# Side-chain swaps in a minibinder against a Shouchella transcriptional activator

The binder covers a helical surface on a transcriptional activator from Shouchella. Leucine, methionine, alanine and threonine side chains give this surface a largely nonpolar character, with arginines and acidic residues offering polar partners alongside.

The target sequence, which may be one domain of the protein, is: MGAAEKLQKATFKHVEAELYQYPHTVKEIKKRRLELLHPYLEEVDENTGMGVNSVRSVSRPTEQMATRLTADRRLRNLEEIAEAIEAVYNDLPDKQKEFVRMRYWSGRQNASPVKIAMEIDVSERTVHNYRRKIVEVIGKRIGWI

The starting minibinder, 63 residues long, is: SREEFERLRRELLRRYGRDPLAREVALAFFAAGIRQGLTPKQIANLVQYAVEIGREFERRRAQ

The predicted pose of the binder on its target:
């Protein structure tokens, strides 16, 4: 196996790992947003407390919040990956949506190709084709393939 | 594209423009998102999240 084929396989598996991890990625987005806001929430409370200037601008905390949430590279990366997966999934026909849910988002009970083929009434070859197509489209949307 | 961002700006003002707090949030995130190279969809998602948070803060201060 040549170096180019090994890289293609590694990239395919990396995209597939993100597909498996999608439910966790959504949770990480929520967690990261709160982490970025936590100091802002404390600063706003302190700045609106007793004894400070009676004329206060909401725009200062808002601008700080906007800067933190839009500038964070980790949040941006997580959101781009999640968006790519969601966009591809939402455009899938029903059988292919079921394939994704059964293979990647069933937790410990991620189904085998045989079980999926039986459940959604397609051949095992079709299940393999679904896997290859869906992972490739996600990878292209992210920009890894 | 510039057209997509202009469409987003008009939609944000249409949706949030009558609420001074939400309008301020929407315009702040629109400007910051453009500076950081976010897509219109990314900006819209953050605006929605930020407006919800801002309204929650306003409710707490009204107590």
């Amino acid at each position: 196996m040549g170096a180019a084929e090994k890289l293609q396989k590694a990239t395919f598996k990396h995209v597939e790992a993100e597909l498996y991890q999608y439910p966790h990625t959504v949770k990480e987005i929520k967690k990261r947003r709160l982490e970025l806001l936590h100091p802002y929430l404390e600063e706003v409370d302190e700045n609106t407390g007793m004894g400070v200037n009676s004329v206060r601008s909401v725009s200062r905390p808002t601008e700080q919040m906007a800067t933190r949430l839009t500038a964070d590279r980790r949040l941006r990366n997580l959101e781009e990956i999640a968006e790519a997966i969601e966009a591809v999934y939402n455009d899938l026909p029903d059988k292919q949506k079921e394939f994704v849910r059964m293979r990647y988002w069933s937790g410990r009970q991620n189904a085998s190709p045989v079980k999926i083929a039986m459940e959604i009434d397609v051949s095992e070859r079709t299940v393999h084709n679904y896997r290859r197509k869906i992972v490739e489209v996600i990878g292209k949307r992210i920009g890894w393939i | 594209s510039r057209e997509e961002f202009e469409r987003l700006r008009r939609e944000l003002l249409r949706r949030y423009g009558r609420d001074p707090l939400a309008r301020e949030v929407a315009l702040a995130f629109f400007a910051a998102g453009i500076r950081q190279g976010l897509t219109p969809k990314q900006i819209a998602n953050l605006v929605q999240y930020a407006v919800e948070i801002g309204r929650e803060f306003e409710r707490r201060r009204a107590q």

Each step makes one swap in the parent, the best design so far. Every structure and outcome here is computed, with a prediction rather than an experiment deciding how each swap fares.

## Y to A at position 49

Swapping Y to A at position 49 is predicted to be harmful. In the parent, this tyrosine on the binder's third helix lies against target R33 and L37, whereas the variant cannot be placed reliably. Alanine is probably too short to cover those long side chains.

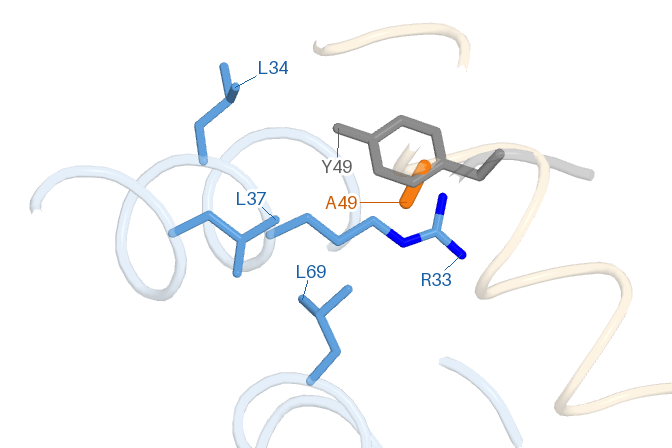
Y to A at position 49, with the old side chain gray, the new one orange and target R33, L34, L37 and L69 blue. Each close-up shows one of several predicted models, with close polar atoms joined by dashes; the text goes by what most predictions agree on, which may be fewer bonds.

## F to H at position 57

F to H at position 57 leaves the modelled interaction about the same. The phenylalanine, farther along the third helix, only grazes target L41 and D45, and histidine grazes L41 alone. So loose a contact may leave little to gain or lose. The parent is kept.

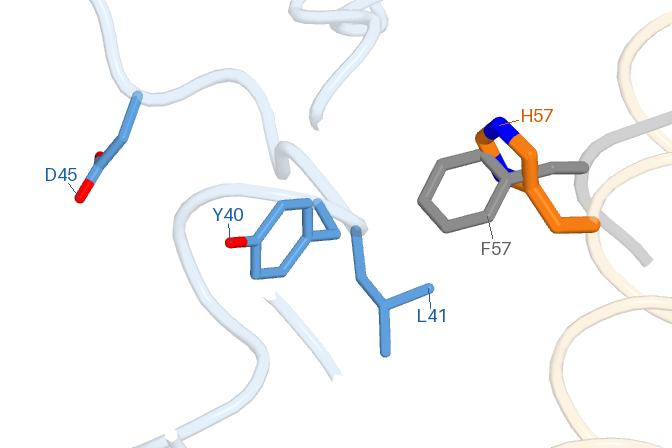
F to H at position 57, beside target Y40, L41 and D45.

## L to N at position 46

With L to N at position 46, the modelled interaction gets weaker. This third-helix leucine rests on target L69 and T70, and no dependable complex emerges with asparagine. The two are similar in size, which suggests that a polar amide suits this patch poorly.

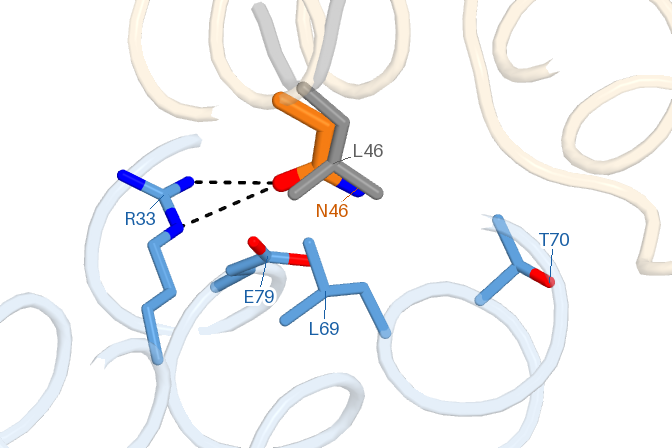
L to N at position 46, with target R33, L69, T70 and E79.

## E to F at position 24

E to F at position 24, in the second helix, is predicted to be harmful. Glutamate contacts target V58 and S59 and hydrogen-bonds to the S59 backbone. Phenylalanine's ring cannot make that bond, which may explain why the variant's placement is uncertain.

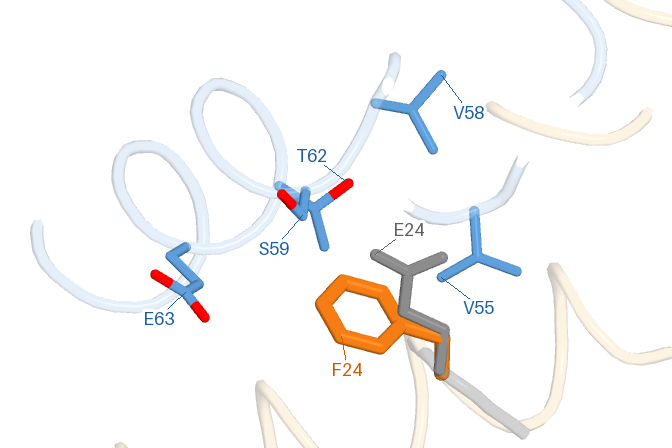
E to F at position 24, near target V58, S59 and T62.

## Y to S at position 49

The modelled interaction weakens with Y to S at position 49. The parent's tyrosine covers target R33 and L37, but serine yields no reliable arrangement. A hydroxyl on a short side chain seems no substitute for the ring's reach and surface.

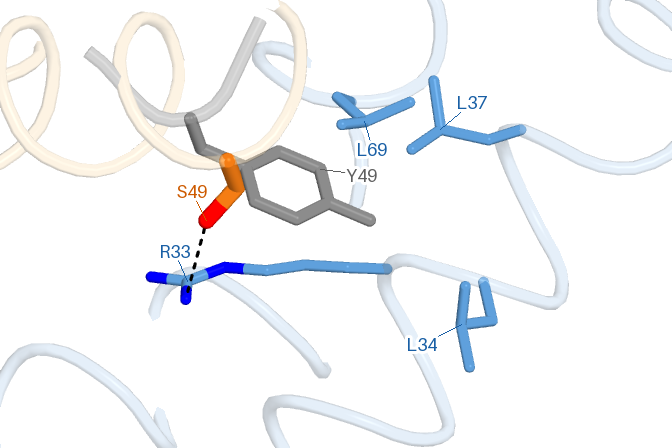
Y to S at position 49, with target R33, L34, L37 and L69.

## Q to N at position 42

Q to N at position 42 is predicted to be harmless, without being a gain. Glutamine, on the third helix, hydrogen-bonds to target E80, while the shorter asparagine leans on E79 instead. The bond appears dispensable when this contact replaces it. The parent retains glutamine.

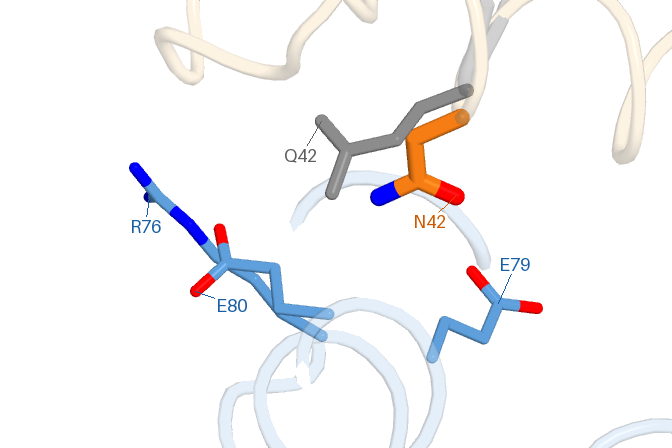
Q to N at position 42, beside target R76, E79 and E80.

## L to D at position 38

L to D at position 38 makes the modelled interaction weaker. From the loop between the second and third helices, leucine nestles against target T70 and R76. Aspartate could in principle pair with the arginine, yet the variant has no trustworthy placement, so nonpolar contact probably matters more here.

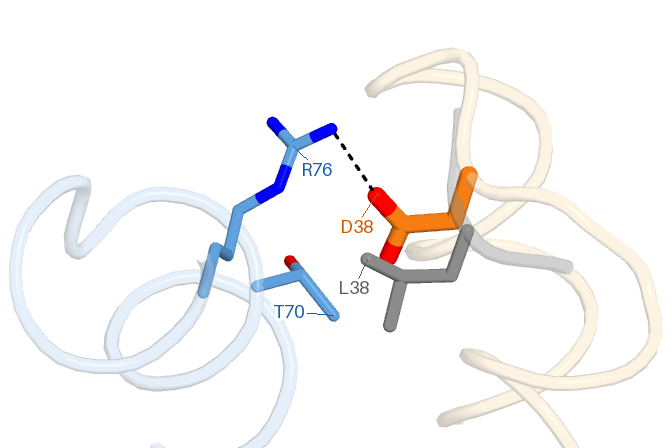
L to D at position 38, with target T70 and R76.

## Q to R at position 36

The swap of Q to R at position 36 is predicted to be harmful. Glutamine ends the second helix, touching target T70 and A71 while its backbone hydrogen-bonds to R76. With arginine the complex becomes uncertain, perhaps because of extra length or a positive charge near target R76.

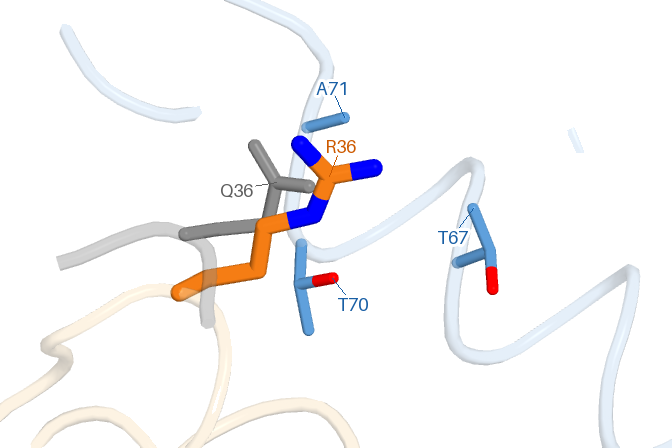
Q to R at position 36, near target T67, T70 and A71.

## G to V at position 54

With G to V at position 54, the modelled interaction gets stronger. Glycine makes no consistent target contact, whereas valine reaches from the third helix to target M65. Elsewhere, binder E24 loses contact with target V58. Added nonpolar surface plausibly outweighs that loss, and replacing flexible glycine may also steady the helix. This variant becomes the parent.

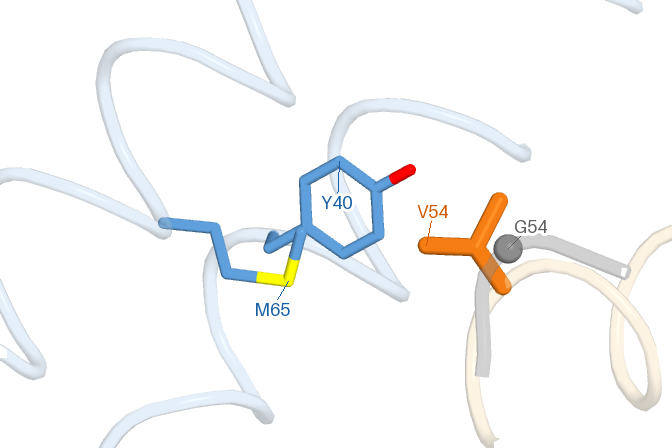
G to V at position 54, with target Y40 and M65.

## K to R at position 41

K to R at position 41 is predicted to be neutral. In the current parent this third-helix lysine only brushes target E83, and arginine finds no lasting partner. Charge pairing here seems to contribute little, and the swap is not carried forward.

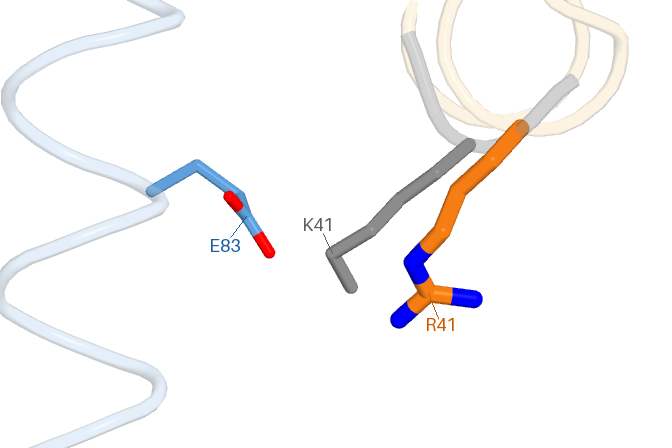
K to R at position 41, beside target E83.

## G to W at position 37

The modelled interaction gets far weaker with G to W at position 37. The loop glycine hydrogen-bonds through its backbone to target R76, and the tryptophan variant cannot be positioned with confidence. The turn may need backbone angles that favor glycine, or may lack room for a large ring.

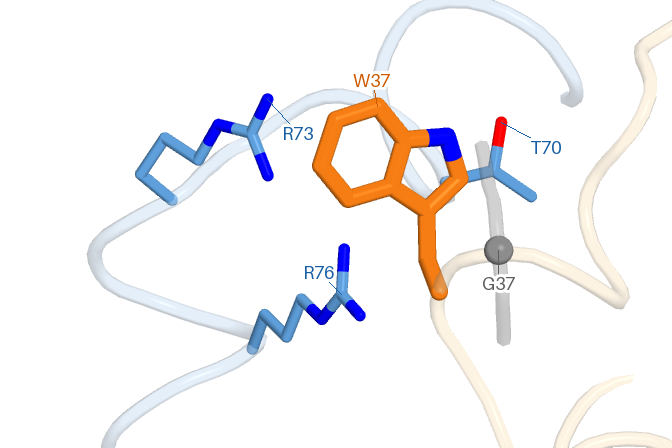
G to W at position 37, with the variant laid onto the parent's pose near target T70, R73 and R76.

## Q to M at position 36

Q to M at position 36 is predicted to be very harmful. Glutamine meets target T70 and A71 and bonds through its backbone to R76, while methionine gives no dependable complex. Because methionine is uncharged and of similar length, losing the polar amide is a plausible cause, although the contacts do not show why.

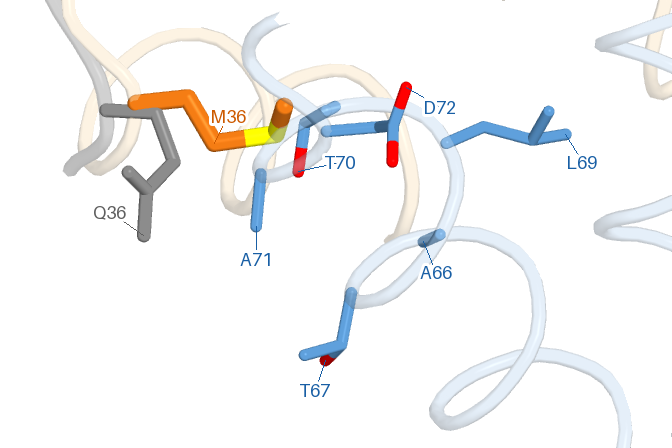
Q to M at position 36, with the variant laid onto the parent's pose near target T67, T70, A71 and D72.

## Q to S at position 36

Q to S at position 36 hardly changes the modelled interaction. Serine keeps the contact with target T70 and the backbone bond to R76 but gives up A71, and binder L46 loses target L69. Set beside arginine and methionine, this suggests that an uncharged polar side chain suits the position even when short. Glutamine stays in the parent.

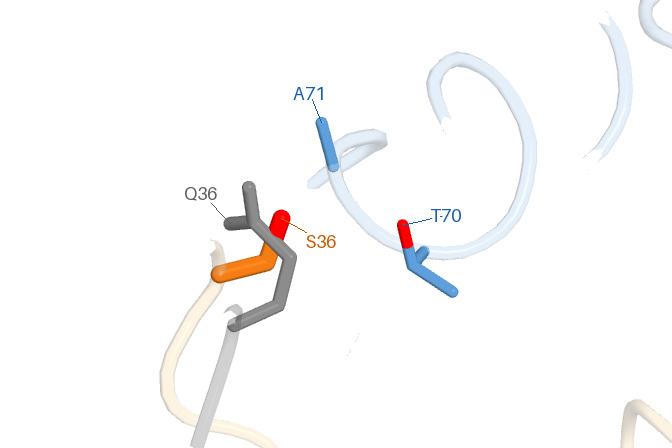
Q to S at position 36, with target T70 and A71.

## V to N at position 25

V to N at position 25 makes the modelled interaction much weaker. This second-helix valine, which meets target T62 in the starting design, sits against M65 in the parent. Asparagine leaves the binder's placement unresolved, probably because an amide is costly to bury against methionine.

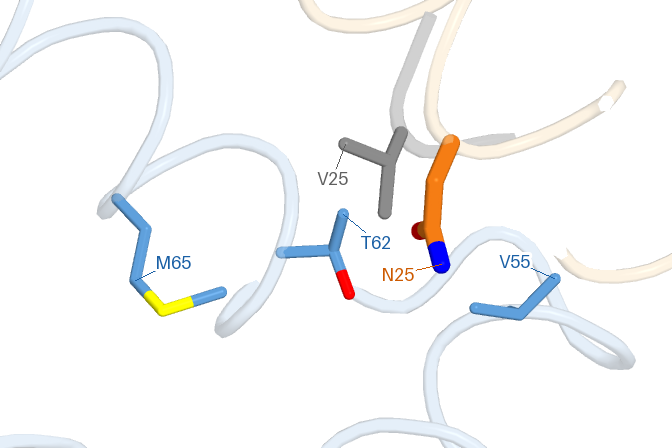
V to N at position 25, near target V55, T62 and M65.

## F to H at position 57 in the V54 parent

In this background, F to H at position 57 is predicted to be very helpful. Phenylalanine now presses against target L41, V44 and D45. Histidine gives up V44, keeps L41 and hydrogen-bonds to D45, offering the carboxylate a polar partner that phenylalanine cannot.

The same swap is neutral in the starting design, where the ring only skims the target. Binder V54 may therefore seat the helix so that the bond can form. The variant with both swaps becomes the parent.

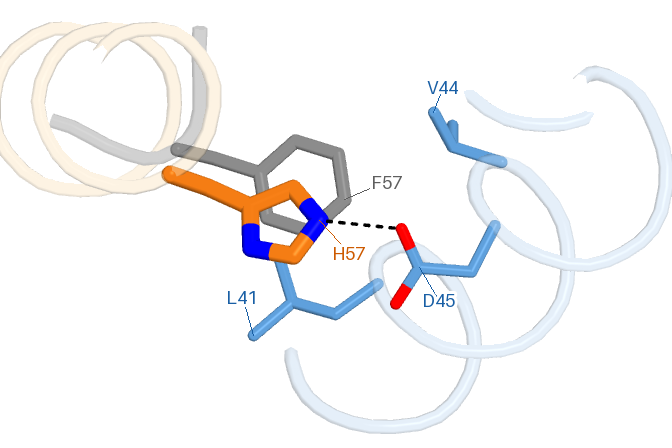
F to H at position 57, with target L41, V44 and D45.

## L to G at position 21

With L to G at position 21, the modelled interaction gets far weaker. Leucine has only a glancing contact with target Y40, and glycine has no steady one. The binder shifts, however: its G37 loses the backbone bond to target R76, its Y49 leaves target L37, and its V54 leaves target Y40, its partner in this parent. Leucine probably supports the second helix and thereby positions other contacts.

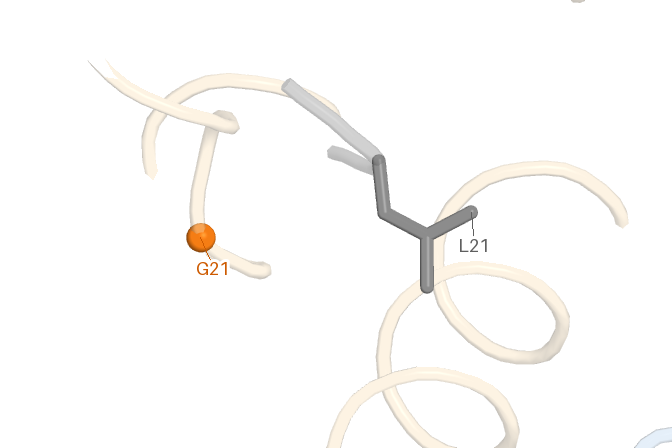
L to G at position 21, with the old binder laid onto the new pose.

## Y to A at position 49 in the V54 and H57 parent

Here Y to A at position 49 is predicted to be very harmful. Alanine still touches target R33 but loses L37. Binder I53 gains contact with target L34, but binder V54 loses target Y40, and the hydrogen bonds from binder G37 and R61 to target R76 and T48, respectively, disappear. The tyrosine seems to help seat the wider interface, and it is retained.

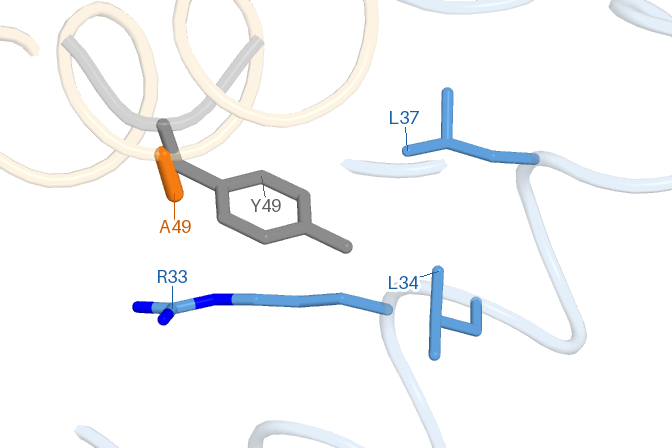
Y to A at position 49, beside target R33, L34 and L37.

## G to V at position 54 with F to H at position 57

The best design of the series carries these two swaps. Its modelled interaction is far stronger than that of the starting design, and its interface is predicted with confidence.

Its sequence is: SREEFERLRRELLRRYGRDPLAREVALAFFAAGIRQGLTPKQIANLVQYAVEIVREHERRRAQ

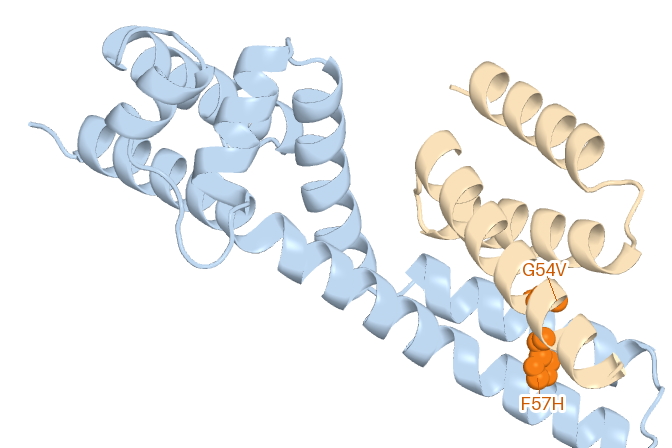
The whole final complex, with the target pale blue, the binder pale orange and the swapped side chains V54 and H57 as orange spheres.

## What this target wants from a binder

The predictions favor nonpolar side chains at binder positions 25, 38, 46 and 54: V25 against target M65, L38 against target T70 and R76, L46 against target L69 and T70, and V54 against target Y40 or M65. They also favor a large ring, binder Y49, across target R33 and L37. Binder F29, A32 and I53 extend this face, although no swap tests them.

Among polar contacts, the predictions favor binder H57 bonding to target D45, a benefit seen only with V54 present. Near target R76 they favor glycine at binder position 37 and an uncharged polar residue, glutamine or serine, at 36. Binder positions 41 and 42 tolerate the conservative swaps tried.

The binder changes predicted to be worth avoiding are polar or charged replacements at 25, 38 and 46, small side chains at 49, phenylalanine at 24, arginine or methionine at 36, and tryptophan at 37. The same holds for glycine at 21, where a leucine that scarcely meets the target appears to keep the binding face in position.